The target is a LysR family transcriptional regulator from Sphingobium fluviale, possibly just one domain of it: MINAGRKRISRVNVRTFDIGKFDLNLLRALHMLLRERNVTRAANELHVTQQAMSGSLKRLRQHFDDPLFIRVGQHLEPTPMVLIFIES

The starting binder is a 125-residue nanobody: DVQLVESGGGLVNPGGSLRLSCAASGRTFDRYLYGWFRQAPGKEREFVVAIYRDIKTKDAVSLEGRFTISRDNAKNTVYLQINSLRPEDTAVYYCASISPLNLGYSYPSSEFDYWGQGTLVTVSS

Predicted starting complex, target first:
């Protein structure tokens, strides 16, 4: 069965404490990925491992149902979804 | 499921150009990333270029900018333009696709889910 809608996230696992920390950390990751256009540099700027940054990108992709960044040469190219979200 | 069919391969002279086509079936053409790979005799399959919607990669550095990807959404078709052909470009060229949500930081062939049968390009010496 093809799911035409988005995956549901269990709201029970996303409490105020987790939501606040989750949203802030993911927003910081998104901002830094956009600024640095490079996963390693973004991870270094946030003082996290490259694996942690990659995990944040994966969660962001699932939330937006969009790749958000595509590697082009040595840099990441943002998709229009990123640009639209940042301006809102 | 995605089905991919390459065409446009053949025998060409050195210095020539060739355009390969990859017809993709399915209503979700726009949701996939498409890549071109090639495999020369006795060698491992190697990445050439990829495209997701309007975002194109550059070709691999060893290919010196001679390979360009494009697409036509009305025809659900991806193209590979090959310029300044050399004998070492002789290979079977494959079209492949993957959901970009599942793609890592590089384009290893092992991560692509759907593959065409390939089209042979032979550059005479």
């Amino acid at each position: 069965m093809i799911n035409a809608g988005r995956k549901r996230i269990s709201r029970v696992n996303v409490r105020t404490f987790d939501i606040g920390k989750f949203d802030l950390n993911l927003l910081r990751a998104l901002h830094m990925l956009l600024r640095e256009r490079n996963v390693t540099r973004a991870a270094n700027e946030l003082h996290v491992t490259q694996q942690a940054m990659s995990g944040s990108l994966k969660r962001l992709r699932q939330h937006f149902d969009d790749p958000l960044f595509i590697r082009v040469g040595q840099h990441l190219e943002p998709t229009p979804m990123v640009l639209i979200f940042i301006e809102s | 499921d995605v089905q991919l069919v390459e065409s446009g391969g053949g025998l060409v002279n050195p210095g020539g150009s060739l355009r390969l086509s990859c017809a993709a079936s399915g209503r979700t053409f726009d949701r996939y990333l498409y890549g071109w790979f090639r495999q020369a005799p006795g060698k491992e399959r190697e990445f050439v270029v990829a495209i997701y919607r309007d975002i194109k990669t550059k070709d691999a550095v060893s290919l010196e900018g001679r390979f360009t990807i494009s697409r036509d959404n009305a025809k659900n078709t991806v193209y590979l333009q090959i310029n300044s052909l050399r004998p070492e470009d002789t290979a079977v060229y494959y079209c492949a696709s993957i959901s970009p949500l599942n793609l890592g930081y590089s384009y290893p062939s092992s991560e692509f889910d759907y593959w065409g049968q390939g089209t042979l390009v032979t550059v005479s010496s």

Residues are numbered sequentially along each chain, without an antibody scheme. All structures and changes in binding here are computed predictions, unconfirmed by measurement.

The site spans the target's helical residues Val39 and Arg61, a loop from Asp65 to Pro67, and strands bearing Ile70, Arg71 and Glu77. In the binder's CDR1, Arg31 forms a salt bridge with Asp65. In CDR2, Tyr52 rests on Pro67 and Ile70, and Ile55 on Ile70, Glu77 and Thr79. CDR3 adds contacts through Pro100, Leu101, Leu103, Tyr105 and Tyr107. Each mutant is made from the best design so far, called the working design, and compared with it.

The mutant with phenylalanine in place of Thr57, in CDR2, has far lower predicted affinity than the starting design. Threonine only grazes the target's Arg71 and Val72, and the mutant has no reliably modelled complex. A bulky ring may fit poorly at this edge.

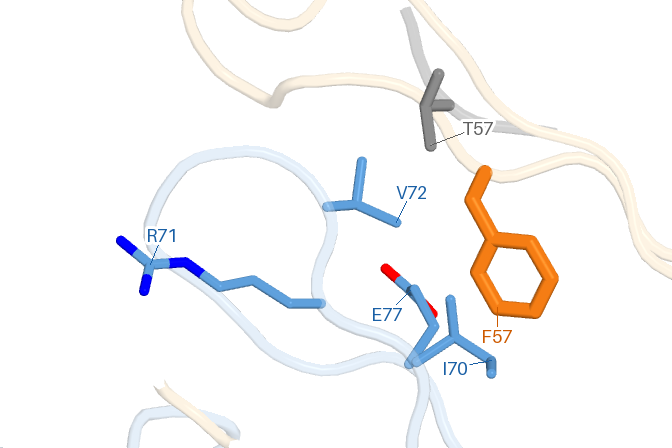
Phenylalanine (orange) in place of Thr57 (gray), with target residues Ile70, Arg71, Val72 and Glu77 in blue. Only one of the repeated predictions is pictured each time, with dashes for its possible hydrogen bonds; the text counts only contacts that most of the models share.

Next to the working design, the mutant with asparagine in place of Arg31 and arginine in place of Ile55 is predicted to bind far worse. It cannot be placed on the target with confidence. Losing the salt bridge to the target's Asp65 could be responsible, as could putting a charge against its Ile70.

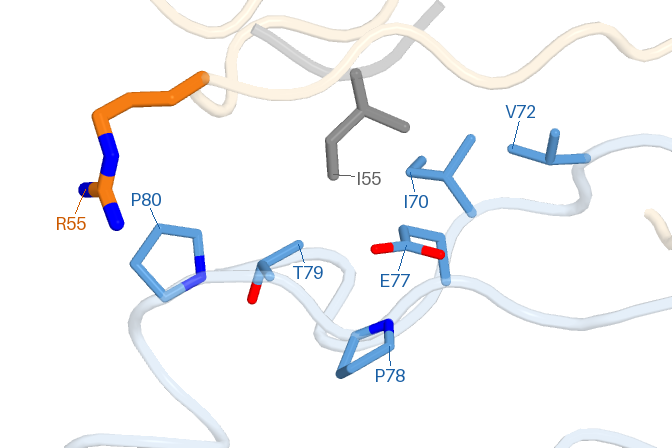
Arginine in place of Ile55, overlaid on the earlier pose near target Ile70, Glu77 and Thr79.

Consider glutamate in place of Tyr107, which is expected to worsen binding greatly. Tyrosine hydrogen-bonds to the backbone of the target's Arg71, and no dependable pose emerges without it. Glutamate, shorter and normally unable to donate a hydrogen bond, probably cannot stand in.

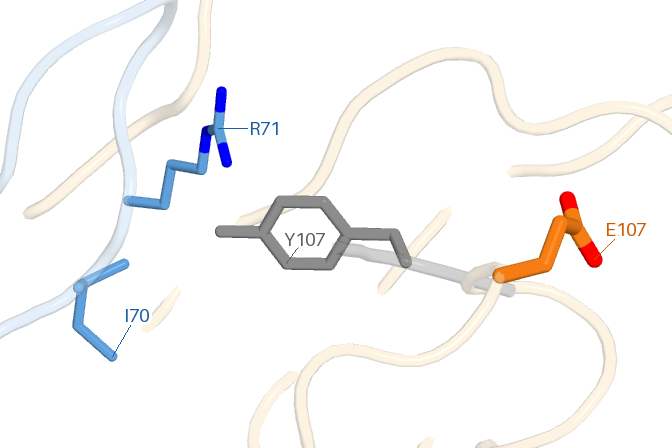
Glutamate in place of Tyr107, overlaid on the earlier pose beside target Ile70 and Arg71.

With phenylalanine in place of Leu101, the binder likely ranks far below the working design in predicted affinity. Leucine nestles against the target's Asp65, Asp66 and Pro67, whereas the mutant's placement is uncertain. Both side chains are hydrophobic, so shape appears to matter here.

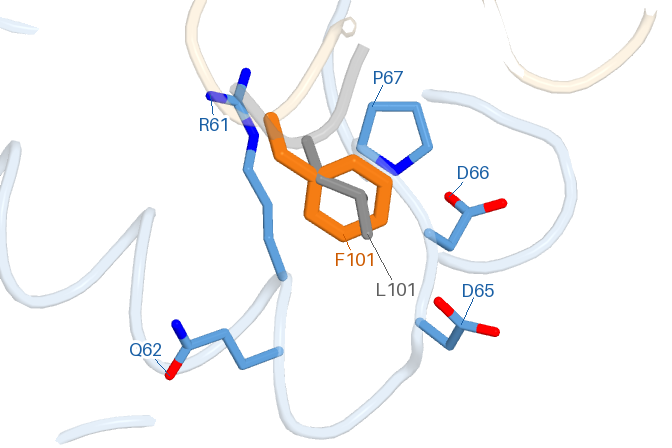
Phenylalanine in place of Leu101, with target Arg61, Asp65, Asp66 and Pro67.

Judged against the working design, phenylalanine in place of Tyr105 confers improved predicted binding. Tyrosine leans on the target's Val39, while phenylalanine also reaches Met53, Ser54, Leu57 and Leu76 and makes a backbone hydrogen bond to Arg71. The backbone of the binder's Pro100 gains one to the target's Arg61. Shedding the hydroxyl may let the ring settle into this largely nonpolar patch. This mutant becomes the working design.

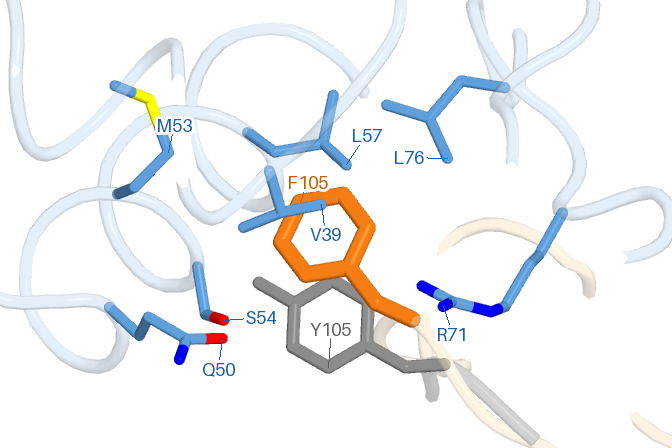
Phenylalanine in place of Tyr105, among target Val39, Met53, Ser54, Leu57, Arg71 and Leu76.

When introduced together, phenylalanine in place of Leu33, valine in place of Pro100 and glutamine in place of Leu103 severely impair predicted binding. Beforehand, Leu33 in CDR1 brushes the target's Ile70, Pro100 lies on its Pro67, and the backbones at 100 and 103 bond to its Arg61. The mutant yields no trustworthy complex, so the cause is unresolved.

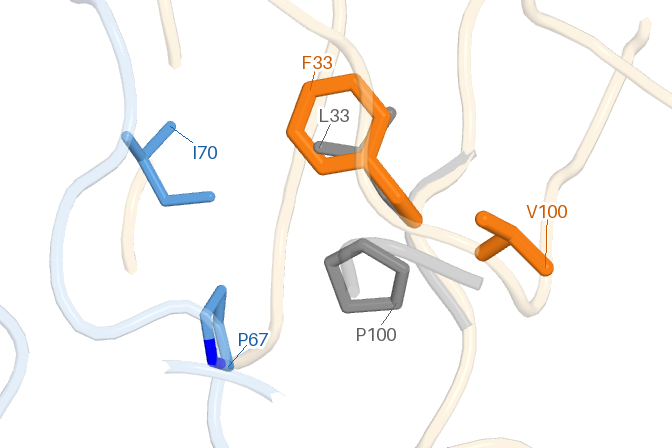
Valine in place of Pro100 and phenylalanine in place of Leu33, overlaid on the earlier pose near target Pro67 and Ile70.

The mutant with isoleucine in place of Leu103 and tryptophan in place of Tyr107 has lower computed affinity than the working design. Isoleucine keeps the backbone bond to the target's Arg61, but tryptophan trades tyrosine's hydrogen bond and packing at Arg71 for contact with Ile70. Pro100 also loses its bond to the target's Arg61, and Phe105 its contact with Ser54. Tryptophan is a plausible cause, though it is not tested alone.

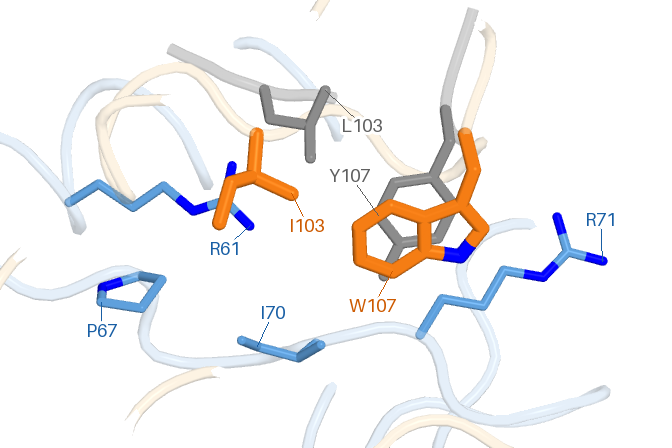
Tryptophan in place of Tyr107 and isoleucine in place of Leu103, with target Arg61, Pro67, Ile70 and Arg71.

Next to the working design, the mutant with alanine in place of Pro100 and aspartate in place of Phe105 is predicted to bind better. Alanine still meets the target's Pro67, but the bond from position 100 to Arg61 goes, as does Leu101's contact with Pro67. Aspartate gives up the ring's packing, hydrogen-bonds to the target's Ser54 and retains the backbone bond to Arg71. A negative charge near that arginine may help, although the contacts alone hardly explain the gain. Both substitutions are carried forward.

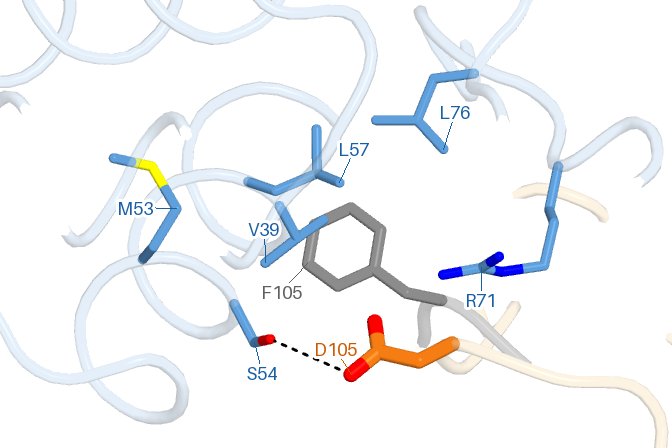
Aspartate in place of Phe105, with target Val39, Ser54, Arg71 and Leu76.

Consider aspartate in place of Ser99, proline in place of Ala100 and tyrosine in place of Ser106, which together are expected to improve binding. Position 99 has no lasting target contact before or after. The restored proline sits on the target's Pro67, as alanine does, and Leu101 regains its own contact there. Tyr106 lies against the target's Arg71, where serine has no stable partner. Aromatic rings pair well with arginine, but no single substitution can be credited. All three enter the working design.

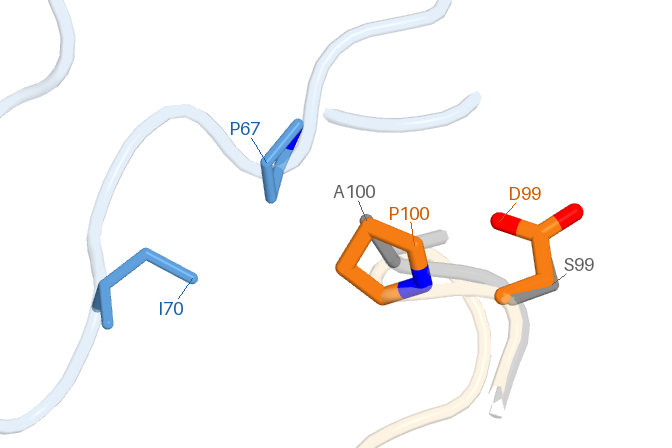
Proline in place of Ala100 and aspartate in place of Ser99, with target Pro67 and Ile70.

With valine in place of Lys56, proline in place of Thr57 and phenylalanine in place of Asp105, predicted binding falls far below that of the working design. Position 56 loses its faint touch on the target's Val72, while proline now presses against that residue. Phenylalanine covers the target's own Leu33, Val39, Met53, Ser54, Leu57 and Leu76, but forfeits the backbone bond and salt bridge that Asp105 now makes with Arg71. The binder shifts, and its Tyr106 hydrogen-bonds to the target's Gln50. Broader contact need not mean a better design.

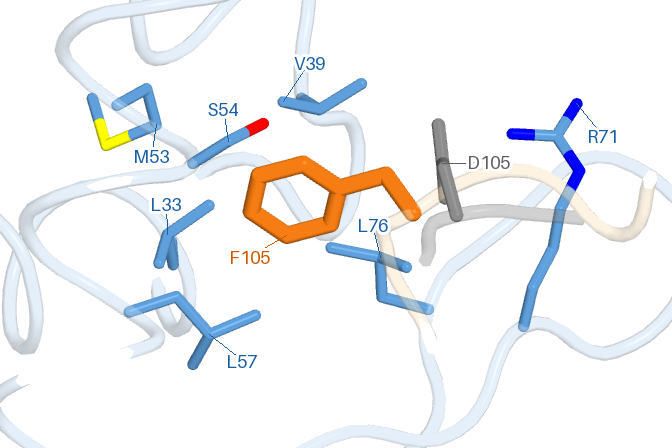
Phenylalanine in place of Asp105, among target Leu33, Val39, Met53, Leu57, Arg71 and Leu76.

Judged against the working design, glutamate in place of Asp105 confers essentially no change in predicted binding. The longer acid lies against the target's Val39 and Arg71, perhaps offsetting the lost salt bridge and backbone bond. Aspartate stays.

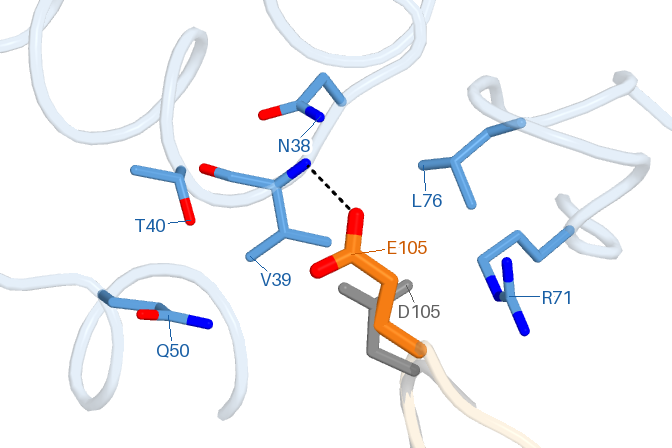
Glutamate in place of Asp105, with target Val39, Gln50 and Arg71.

When introduced into this binder, tyrosine in place of Asp105 and serine in place of Tyr106 impair modelled binding. Tyr105 touches the target's Val39 and Ser54 and keeps the backbone bond to Arg71, but that arginine loses both its salt bridge and the ring at 106. These two reversions suggest that engaging its side chain is valuable.

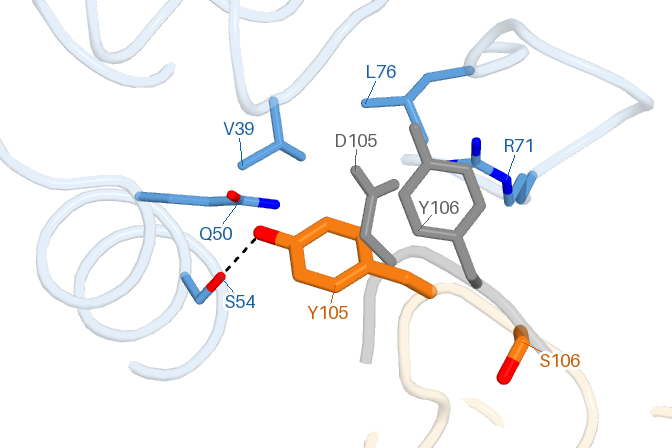
Tyrosine in place of Asp105 and serine in place of Tyr106, with target Val39, Ser54 and Arg71.

The mutant with valine in place of Leu33, tryptophan in place of Tyr52 and aspartate in place of Thr57 has far lower predicted affinity than the working design. Valine loses the packing that Leu33 now has on the target's Ile70, and Leu101 slips off Pro67. Tryptophan keeps the target's Pro67 and Ile70 and adds Thr79, Asp57 meets Val72 and bonds to the Gly73 backbone, and Asp105 bonds to Ser54. The lost nonpolar contacts may outweigh these gains.

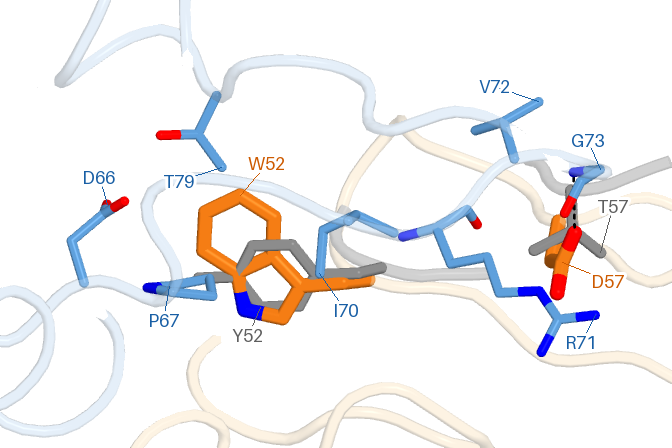
Tryptophan in place of Tyr52 and aspartate in place of Thr57, with target Pro67, Ile70, Val72, Gly73 and Thr79.

Next to the working design, the mutant with arginine in place of Leu33 is predicted to bind far worse. No convincing complex is found, probably because a long, charged side chain is a poor substitute for leucine against the target's hydrophobic Ile70.

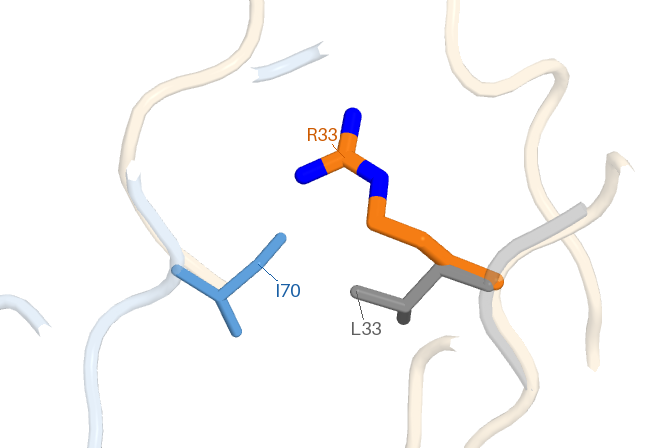
Arginine in place of Leu33, overlaid on the earlier pose beside target Ile70.

Consider serine in place of Leu101 and glutamate in place of Asp105, which are expected to weaken binding sharply. Leucine fits against the target's Arg61, Asp65, Asp66 and Pro67, whereas serine merely skims Arg61, Gln62 and Asp65. Glutamate loses the backbone bond to the target's Arg71 but keeps the salt bridge, touches Val39 and bonds to Gln50. The binder's Lys58 gains contact with Val72, and its Leu33 leaves Ile70. Since glutamate alone is about neutral, serine is the likelier cause.

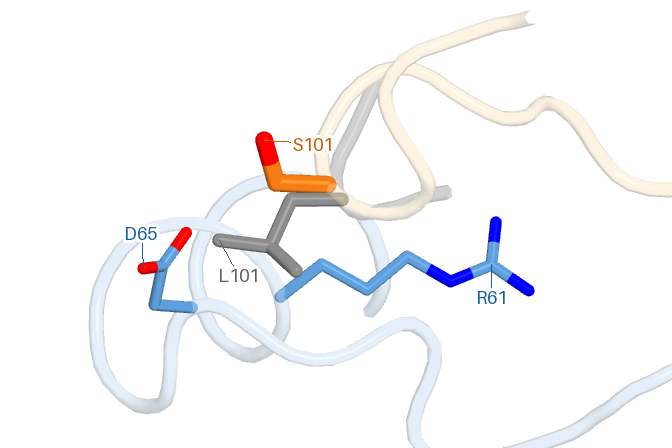
Serine in place of Leu101, with the old binder overlaid on the new pose near target Arg61 and Asp65.

With leucine in place of Ile55, asparagine in place of Leu101 and arginine in place of Leu103, the binder is predicted to rank far below the working design. Its pose is too uncertain to interpret. The substitutions may disturb packing on the target's Ile70 and Pro67, or bring a repelling charge near its Arg61.

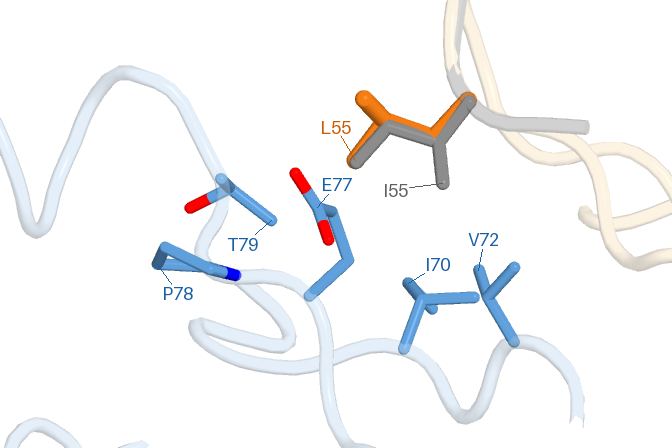
Leucine in place of Ile55, overlaid on the earlier pose near target Ile70, Glu77 and Thr79.

Judged against the working design, aspartate in place of Pro100 confers greatly diminished predicted binding. Proline rests on the target's Pro67, and the mutant has no reliable placement. Alanine appears here in an earlier improved design, so the trouble may lie less in losing the ring than in putting an acid near the target's Pro67 and Asp66.

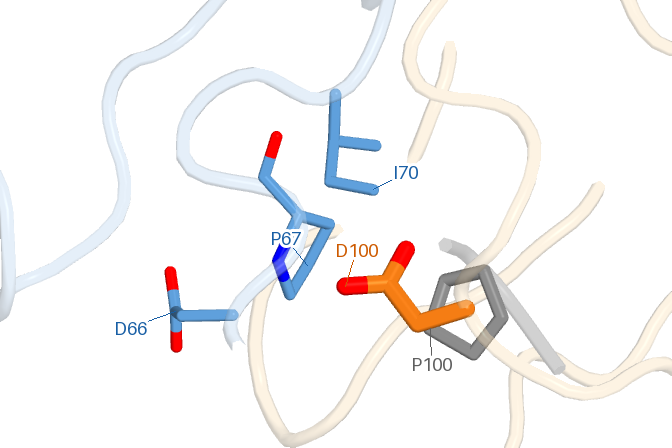
Aspartate in place of Pro100, overlaid on the earlier pose near target Asp66, Pro67 and Ile70.

The best design overall has aspartate in place of Ser99, aspartate in place of Tyr105 and tyrosine in place of Ser106. Its interface is confidently modelled, and it is predicted to bind far better than the start: DVQLVESGGGLVNPGGSLRLSCAASGRTFDRYLYGWFRQAPGKEREFVVAIYRDIKTKDAVSLEGRFTISRDNAKNTVYLQINSLRPEDTAVYYCASIDPLNLGDYYPSSEFDYWGQGTLVTVSS

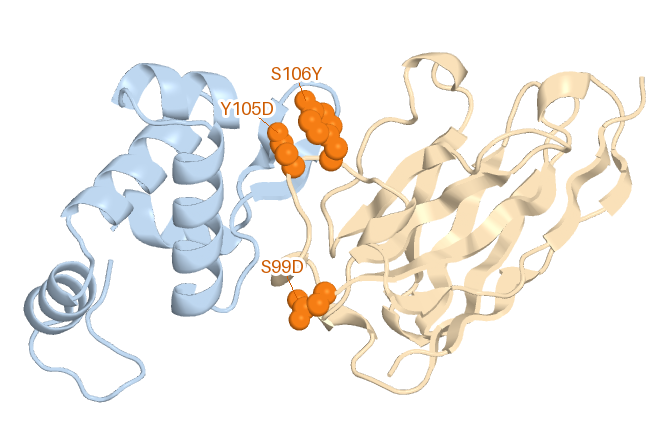
The final complex, with the target pale blue, the binder pale orange and side chains that differ from the start as orange spheres.

The predictions favor a binder that surrounds the target's Arg71 with an acid at 105, either aspartate or glutamate, and tyrosines at 106 and 107. They also favor keeping the close nonpolar fit of Leu33, Tyr52 and Ile55 around the target's Ile70, and of Pro100 and Leu101 on its Pro67 loop. The binder's Arg31 salt bridge to Asp65 and Leu103 backbone bond to Arg61 persist, though neither position is tested alone, and Asp99 has no demonstrated role.

The predictions argue against arginine at 33, an acid at 100 or 107, phenylalanine at 57, and an aromatic or small polar residue at 101. Extra contacts offer little when they come at the expense of the packing on the target's Ile70 and Pro67 or the hold on its Arg71.